# A minibinder against a folate-pathway pyrophosphokinase

The surface covered by the binder was made largely of loops, with two tryptophans set among acidic and basic side chains and short helical stretches alongside. It belonged to 2-amino-4-hydroxy-6-hydroxymethyldihydropteridine pyrophosphokinase from Alphaproteobacteria, an enzyme of folate synthesis. Every structure and outcome described here was computed, and none was checked by experiment.

Target sequence: MTELAKIYVALGANLPCDGLSPQETLTEALQRMSGRSVTPVSVSGYWTSPAWPDPARPAYVNAVAEIATDLSAGRLLRVLQDIEDGLGRERNMRWDSRTLDLDIVDYRGLVVDEAELTLPHPRAQERAFVLLPLQEIAPGWVHPVSKRGISELISCLSDEVLAETRPIR

Starting binder, a helical design of 81 residues: RRLRLTPEEREHARAAFQRMEEILAEGERGRPLTEEQLDELADIFEGLDEEFREKMTRGQRRRLARLYRAFRAAARRLEAQ

Backbone model:
């Protein structure tokens, strides 16, 4: 029996936002999705990874969520971008980094290569902070283009990258 | 098990590092960088994050971290004015 195609979103935050920890910021982002016709169905545990490009900055907290929505991929991206912009409104030095990143990893296996939208996410299969939490909620996930399973993709990552991406108890 | 840049990607990364160093060298002489220079630096960092994040060597990561710290220092100086 073919499993129904699903939608996965990657979440990351590394800086406190108005009294919210990074973990609380991810929780708030998920709640705002619910208010925008984007329903989190399953959410991974939290993982930590080093900040880039300067690892001396606060580490990221990462998660992946399966979501359900009637929105098109383009409208989903706009909702995610609106949530990114809304959280951290009071930070706001022009050159500060964002406090929250939300990315579409895979939208029902759809393959899109447009100026504003590339699906599946073009670098998800290279990122431990995406693949490790994704494996927790979708161990059978297969990349829509390469057709490689998630265990194989994780095995291709360097030992250093895997060691730096760790679950939060 | 390092990710590898193609020759074209290596040249793009080299040019990006060189450009960031040229801009930041002006700030190291005690002169505040302009908003346009800071915008250019931010764009370069964003592009490197989007395209090369997982492909950089440990040495390139350390160099980039130093440049990023210098960028943030320059931005804070301008914003304090």
């Amino acid at each position: 029996m073919t499993e129904l195609a699903k939608i996965y979103v990657a979440l990351g935050a590394n800086l406190p936002c108005d009294g919210l920890s990074p973990q609380e910021t991810l929780t708030e982002a998920l709640q705002r999705m619910s208010g925008r016709s984007v329903t989190p169905v399953s959410v991974s545990g939290y993982w930590t990874s080093p900040a880039w490009p300067d690892p001396a900055r606060p580490a990221y907290v990462n998660a992946v969520a399966e979501i359900a929505t009637d929105l098109s991929a383009g409208r989903l991206l706009r909702v995610l971008q609106d949530i990114e912009d809304g959280l951290g409104r009071e930070r706001n030095m022009r050159w500060d980094s964002r406090t929250l990143d939300l990315d579409i990893v895979d939208y029902r296996g759809l393959v899109v290569d447009e100026a504003e939208l590339t699906l599946p996410h073009p670098r998800a299969q290279e990122r431990a902070f995406v693949l490790l939490p994704l494996q927790e909620i979708a161990p059978g996930w297969v990349h829509p283009v390469s057709k490689r399973g998630i265990s194989e993709l994780i095995s291709c990552l360097s030992d250093e990258v895997l060691a730096e991406t760790r679950p939060i108890r | 098990r390092r990710l590898r840049l193609t020759p074209e990607e290596r040249e793009h990364a080299r040019a990006a590092f060189q450009r960031m160093e040229e801009i930041l060298a002006e700030g190291e002489r005690g002169r505040p960088l302009t908003e346009e220079q800071l915008d250019e630096l931010a764009d370069i960092f964003e592009g490197l994050d989007e395209e090369f994040r997982e492909k950089m060597t440990r040495g390139q990561r350390r160099r980039l971290a130093r440049l990023y710290r210098a960028f943030r220092a320059a931005a804070r100086r301008l914003e304090a004015q």

The binder's second and third helices met the target's loops at Trp52 and Trp95, while the turn between those helices lay near the target's Glu126 and Phe129. Each trial applied one or more binder replacements to the best design so far.

## The target's two tryptophan loops

In trial 1, the Leu38Ser + Glu50Met + Arg53Gln + Arg58Phe variant's predicted engagement with the target fell sharply. Binder Leu38 had rested against target Trp95, and binder Arg53 against Trp52 and Phe129. Binder Glu50 had made a backbone hydrogen bond with target Arg123, and binder Arg58 a salt bridge with Glu160. The variant could not be placed reliably, and with so much altered, no single replacement could be blamed.

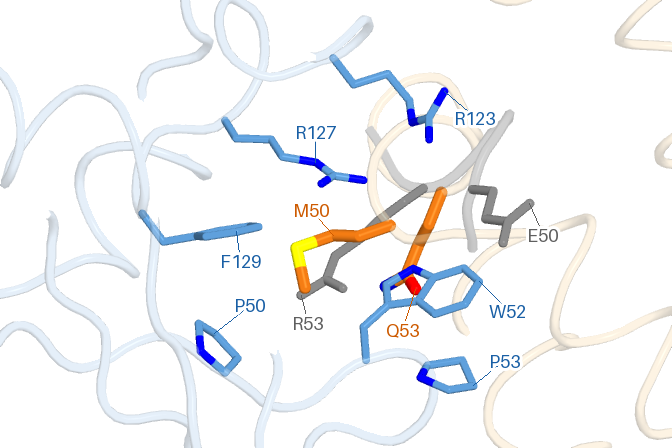
Arg53Gln and Glu50Met overlaid on the earlier pose near target Trp52, Arg123 and Phe129, with old side chains gray, new ones orange and target residues blue. Only one of the repeated predictions is pictured each time, with dashes for its possible hydrogen bonds; the text counts only contacts that most of the models share.

Trial 2 introduced Arg53Gln + Arg72His, and the predicted outcome was a decline in binding. Binder Arg72, in the third helix, had lain against target Arg57 despite their like charges. The variant's position was again uncertain. Glutamine at binder position 53 may have covered the target's Trp52 and Phe129 less well than the longer arginine, but its effect was not isolated.

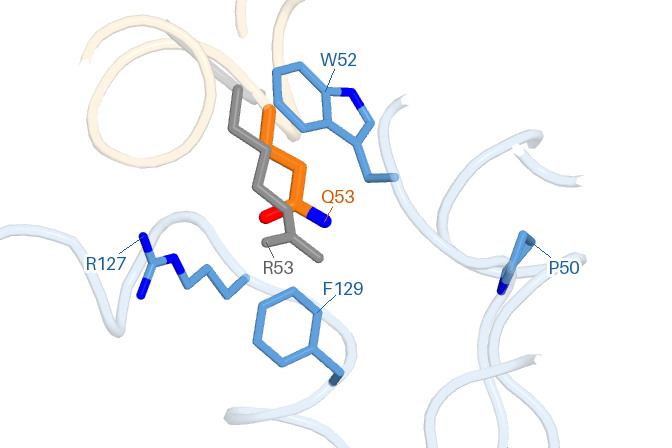
Arg53Gln with target Pro50, Trp52, Arg127 and Phe129.

Relative to the best design so far, Leu64Ile + Arg72Gly in trial 3 was predicted to bind about the same. Binder Ile64 kept leucine's contacts with target Trp52 and Pro53, while Gly72 made no lasting contact. The arginine at binder position 72 therefore seemed dispensable here, perhaps because its packing against target Arg57 came with charge repulsion.

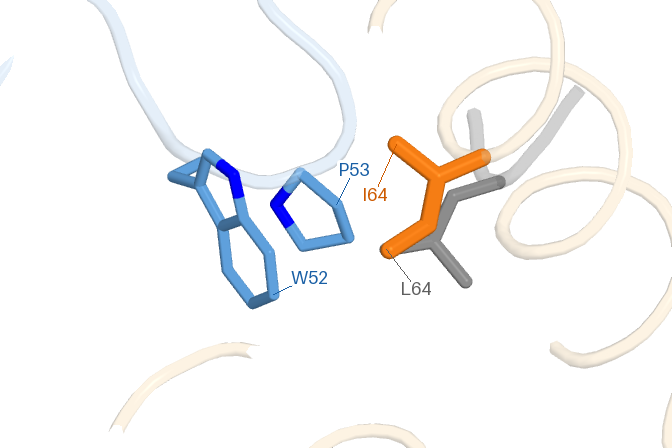
Leu64Ile beside target Trp52 and Pro53.

In the Leu48Lys + Tyr68Leu variant of trial 4, the binder's modelled hold was far weaker. Binder Leu48, in the second helix, had only grazed target Trp52, whereas Tyr68 in the third had spanned Pro53, Asp54 and Arg57. No dependable arrangement emerged for the variant. Losing the broad ring, or putting a charge beside the tryptophan, could have been responsible.

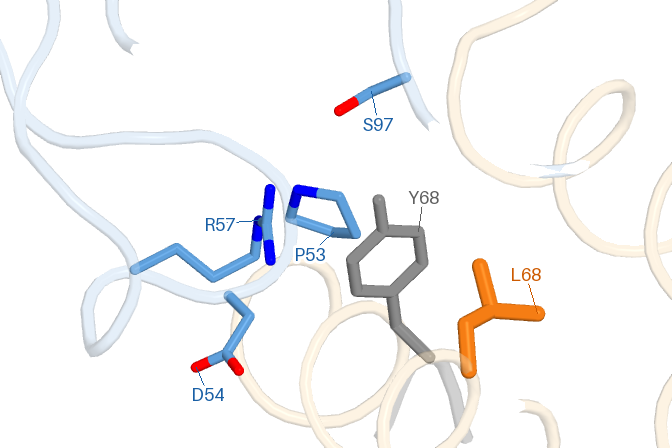
Tyr68Leu overlaid on the earlier pose beside target Pro53, Asp54, Arg57 and Ser97.

According to the structural model, Asp39Glu + Lys55Leu in trial 5 left binding essentially unaffected. Binder Glu39 kept the salt bridge to target Arg94 and traded a hydrogen bond to Trp95 for packing against both residues. Binder position 55 only brushed target Glu126 before and after. The binder's Glu79 also let go of the target's Met93 to Trp95 stretch, with no evident net cost. None of the replacements tried up to this point was carried forward.

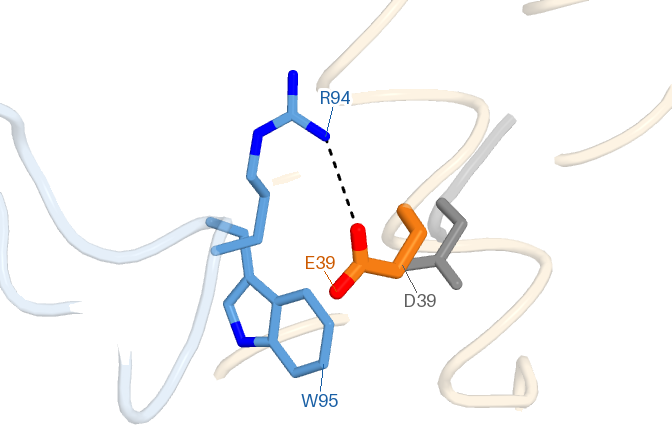
Asp39Glu beside target Arg94 and Trp95.

## From the target's Trp52 to its Arg123 loop

In trial 6, the Asp49Arg + Leu64Ala variant's predicted engagement with the target intensified. Binder Arg49, in the second helix, still lay against target Trp52 and now formed a salt bridge with Asp101. Binder Ala64 kept only a light touch on Trp52 and Pro53. Elsewhere, binder Phe45 reached Trp52, and binder Glu50 paired with target Arg123. Swapping an acid for a long basic side chain near Asp101 was a plausible source of the gain, although the two replacements were not separated. Both were carried forward.

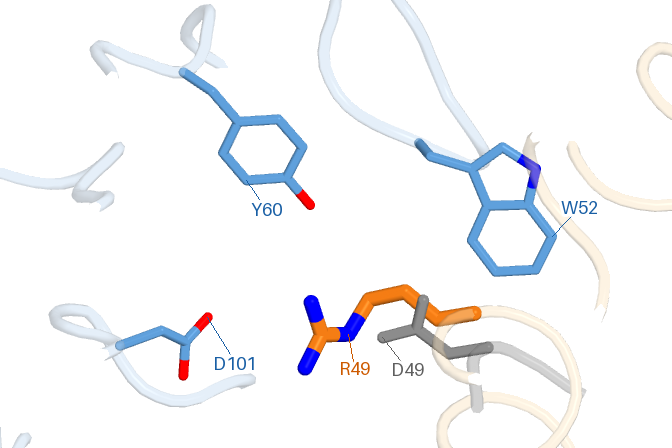
Asp49Arg with target Trp52, Tyr60 and Asp101.

Trial 7 made one change, Glu54Gln, and the computed outcome was an improvement in binding. In the binder's turn, Glu54 had lain against target Glu126 and Arg127. The glutamine instead settled against Ala128, Phe129 and Val161, with hydrogen bonds to the Ala128 backbone and Thr165. A neutral amide can both donate and accept hydrogen bonds and is easier to bury than a carboxylate, which probably suited this partly nonpolar site. The replacement was kept.

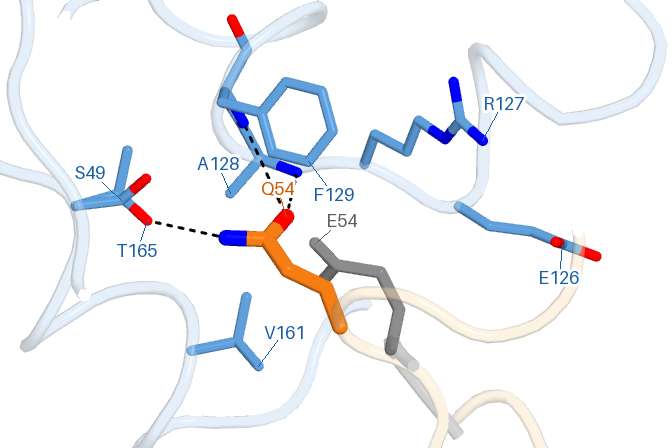
Glu54Gln among target Glu126, Arg127, Ala128, Phe129, Val161 and Thr165.

Compared with that design, Lys55Ser in trial 8 was expected to bind far worse. Binder Lys55 had by now come to lie along target Glu126 and form a salt bridge with it, and serine offered only a hydrogen bond. Binder Glu50 also lost its contacts with target Arg123, which turned to binder Glu9 and Glu51. Leucine had been tolerated at position 55 in trial 5, before the bridge existed, so the lysine's value seemed to depend on its surroundings.

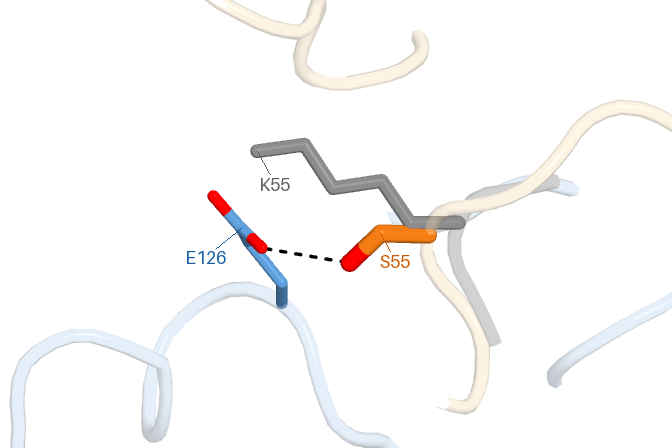
Lys55Ser beside target Glu126.

In the Met20Ile + Glu51Asp variant of trial 9, the predicted hold on the target was about unchanged. Binder position 20, in the first helix, had no persistent target contact with either side chain. Binder Asp51 formed a salt bridge with target Arg123, which the glutamate had only skimmed. The extra pair may have added little because binder Glu50 already paired with that arginine. The variant was set aside.

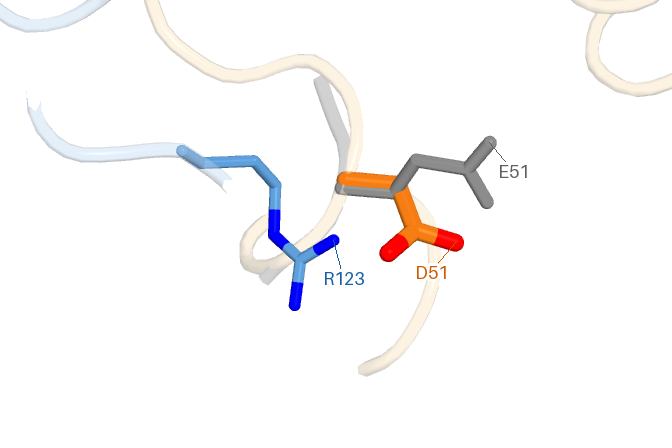
Glu51Asp beside target Arg123.

## The binder's N-terminus, turn and third helix

The model indicated that Leu3Tyr + Arg61Gln, in trial 10, left binding much as it was. Binder Tyr3 lost leucine's contact with target Glu126 and its backbone hydrogen bond to Cys156. Binder Gln61 gave up salt bridges to target Glu160 and Glu164 but hydrogen-bonded to Trp52 and the Pro53 backbone. The new bonds may have offset the losses, or the old contacts may have mattered little. Neither replacement was kept.

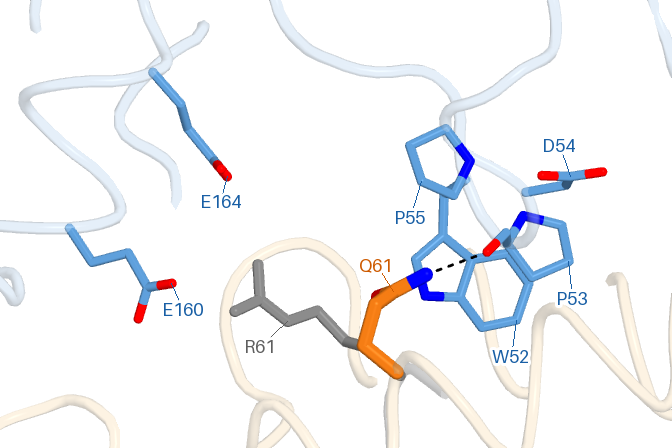
Arg61Gln with target Trp52, Pro53, Glu160 and Glu164.

In trial 11, the Gln54Tyr + Lys55Asp + Arg58His + Arg69Lys variant's modelled engagement dropped steeply. Binder Tyr54 still touched target Phe129 and Val161 but lacked the glutamine's hydrogen bonds, and binder Asp55 put a negative charge beside target Glu126. Binder His58 lost the salt bridge to target Glu160, while binder Lys69 hardly reached target Asp54, which the arginine had bridged. Any of these losses could have contributed.

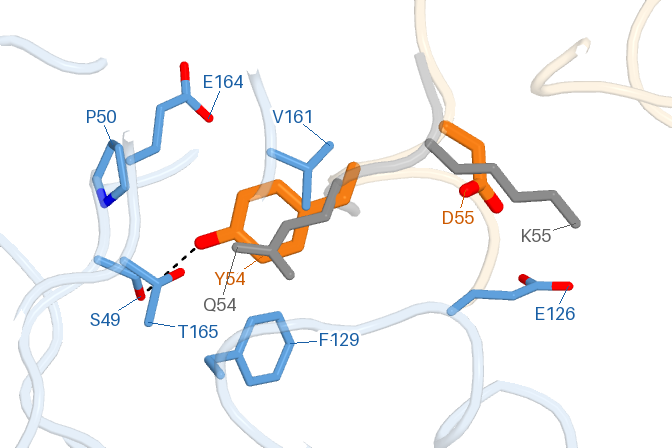
Gln54Tyr and Lys55Asp near target Glu126, Phe129, Val161 and Thr165.

Trial 12 introduced Arg69Phe alone, and predicted binding declined. In the third helix, binder Arg69 had both leaned on target Asp54 and formed a salt bridge with it. Phenylalanine found no stable partner. This single replacement suggested that the charge pair was useful and that nonpolar bulk could not stand in for it.

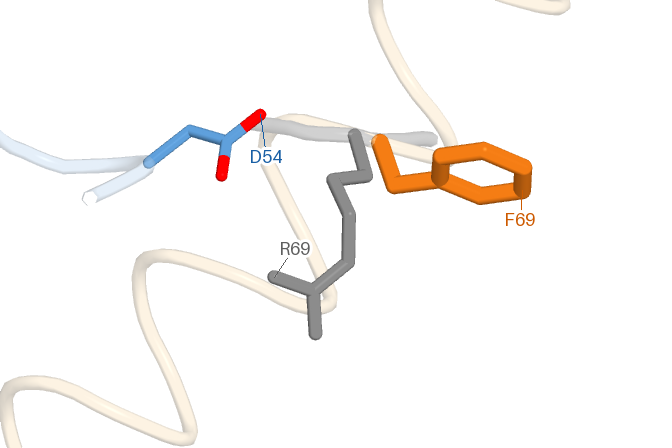
Arg69Phe beside target Asp54.

Against the best design so far, Arg2Lys in trial 13 was predicted to bind about equally well. Near the binder's N-terminus, Arg2 had rested against target Ser158. Lysine instead hydrogen-bonded to the backbones of target Ser155 and Leu157 and formed a salt bridge with Asp159. The richer contacts brought no clear gain, possibly because a flexible terminus must compete with water for them. The arginine stayed for the next trial.

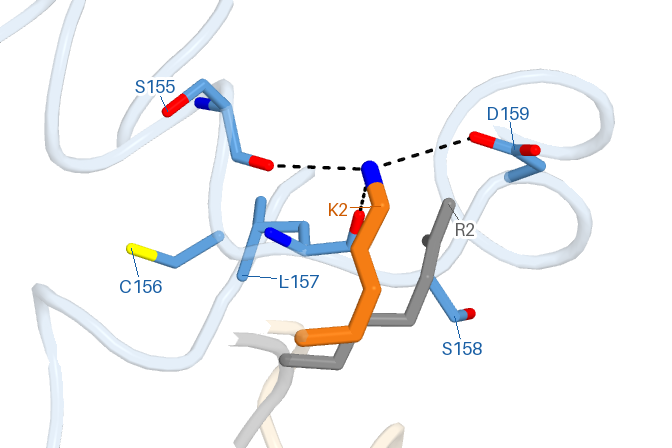
Arg2Lys beside the target stretch from Ser155 to Asp159.

In the Gln54Arg + Arg69His variant of trial 14, the binder's expected hold was much weaker. Binder position 54 lost the amide that had bonded to target Ala128 and Thr165, and position 69 lost the arginine that had paired with target Asp54. The variant's placement was too uncertain to read new contacts. A large, charged residue may have fitted poorly beside target Phe129 and Val161, but the histidine could also have been costly.

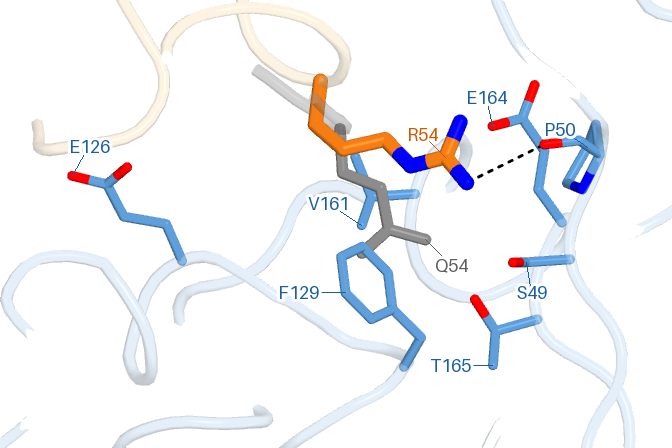
Gln54Arg near target Glu126, Phe129, Val161, Glu164 and Thr165.

## Across the interface and out to its edges

According to the model, Arg1Met + Leu3Ile + Glu35Asn + Arg53Glu in trial 15 decreased binding. Binder Met1 remained marginal, and Ile3 kept leucine's contacts while also touching target Cys156. Binder Asn35 reduced a salt bridge with target Arg94 to a hydrogen bond. Binder Glu53 stayed against target Trp52 and Phe129 but lost the arginine's packing and hydrogen bond with Tyr60, and binder Gln54 lost its bond to Thr165. The replacements at 35 and 53 were the likelier causes, though neither was isolated.

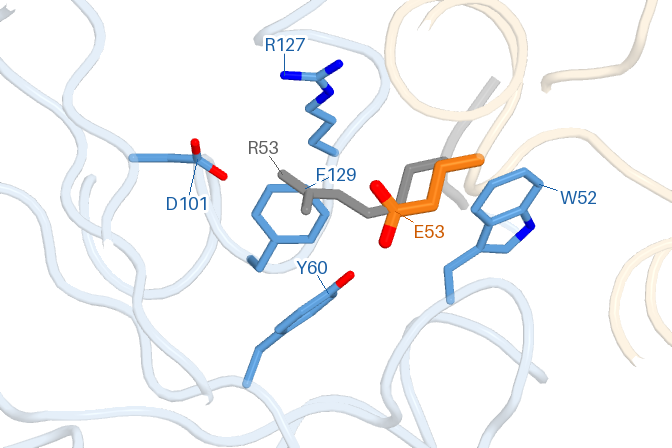
Arg53Glu among target Trp52, Tyr60, Asp101, Arg127 and Phe129.

In trial 16, the Arg1Ser + Arg2Lys + His12Arg + Arg76Asn variant's predicted engagement with the target strengthened. Binder Lys2 repeated its contacts from trial 13 and also lay against target Cys156, which position 1 still only grazed. Binder positions 12 and 76 had no lasting target contacts before or after, while binder Arg72 gained a hydrogen bond to the target's Trp95 backbone. Since Arg2Lys alone had been neutral, the contacts did not clearly explain the gain. All four replacements were carried forward.

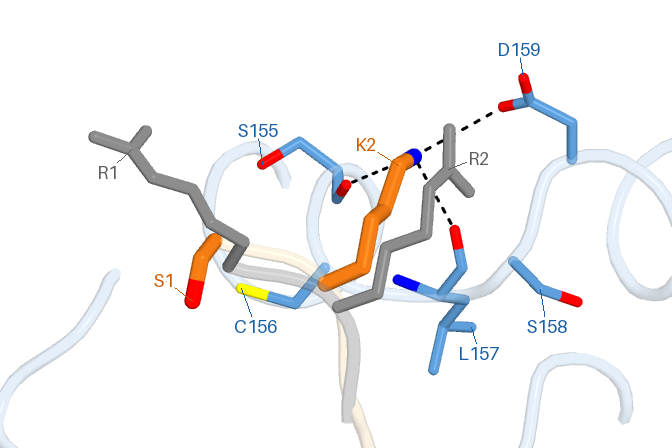
Arg2Lys and Arg1Ser near target Ser155, Cys156, Leu157 and Asp159.

Trial 17 introduced Tyr68Lys, and the computed outcome was weaker binding. Binder Lys68 retained contact with target Pro53 but not with Asp54 or Arg57. Binder Phe45, Gln54 and Arg69 each lost a packing contact too, although some others formed. A flat ring probably covered this loop better than an aliphatic side chain could, a reading also consistent with trial 4.

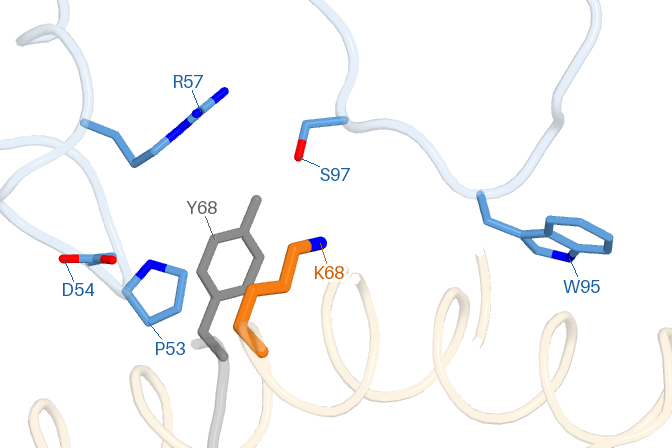
Tyr68Lys with target Pro53, Asp54, Arg57 and Trp95.

Relative to the best design so far, Arg69Asp + Glu79Ala in trial 18 was predicted to bind worse. Binder Asp69 faced target Asp54 with a like charge where there had been a salt bridge, and binder Ala79 lost the glutamate's contacts with target Met93 and Trp95. The charge reversal was the stronger suspect, since replacing Arg69 alone had been costly and Glu79 had disengaged without evident harm in trial 5.

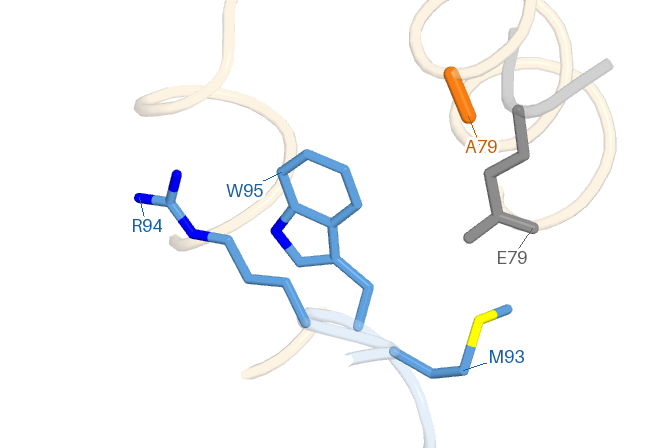
Glu79Ala beside target Met93, Arg94 and Trp95.

## The interface as a whole

The best design was that of trial 16, carrying Arg1Ser + Arg2Lys + His12Arg + Asp49Arg + Glu54Gln + Leu64Ala + Arg76Asn. It was predicted to bind far better than the starting design, with a confidently modelled interface.

Final sequence: SKLRLTPEERERARAAFQRMEEILAEGERGRPLTEEQLDELADIFEGLREEFRQKMTRGQRRRAARLYRAFRAAANRLEAQ

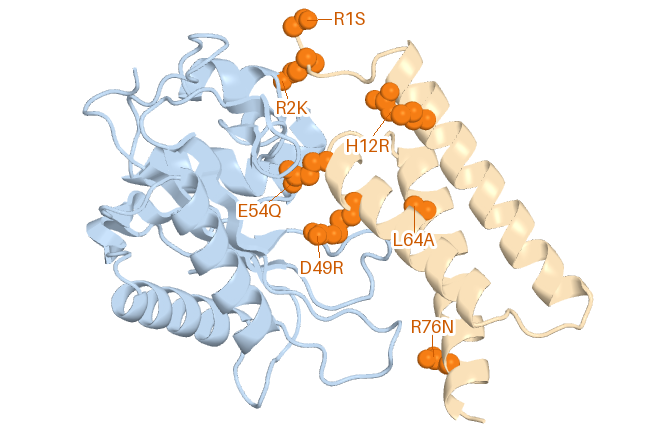
The final complex, with the target pale blue, the binder pale orange and side chains that differ from the start as orange spheres.

Single replacements gave the clearest evidence of what the predictions favored. Binder position 54 did best with a neutral amide bonded to the target's Ala128 backbone and Thr165, beside Phe129 and Val161. With that in place, position 55 needed a long basic side chain against target Glu126. Tyrosine was favored at binder position 68, over target Pro53, Asp54 and Arg57, as was arginine at 69, paired with target Asp54.

Less direct evidence favored arginines at binder positions 49 and 53, both against target Trp52, with the first reaching Asp101 and the second Tyr60 and Phe129. Target Trp95 stayed covered by binder Leu38, Phe71, Ala75 and Leu78, while binder Glu35 and Asp39 paired with target Arg94, though none of these was tested alone. Binder position 64 tolerated isoleucine or alanine in the combinations tried.

The predictions argued against acids facing the target's Asp54 or Glu126, against large or charged residues at binder position 54, and against giving up the ring at 68. Extra salt bridges from binder positions 2 and 51 did not by themselves improve predicted binding.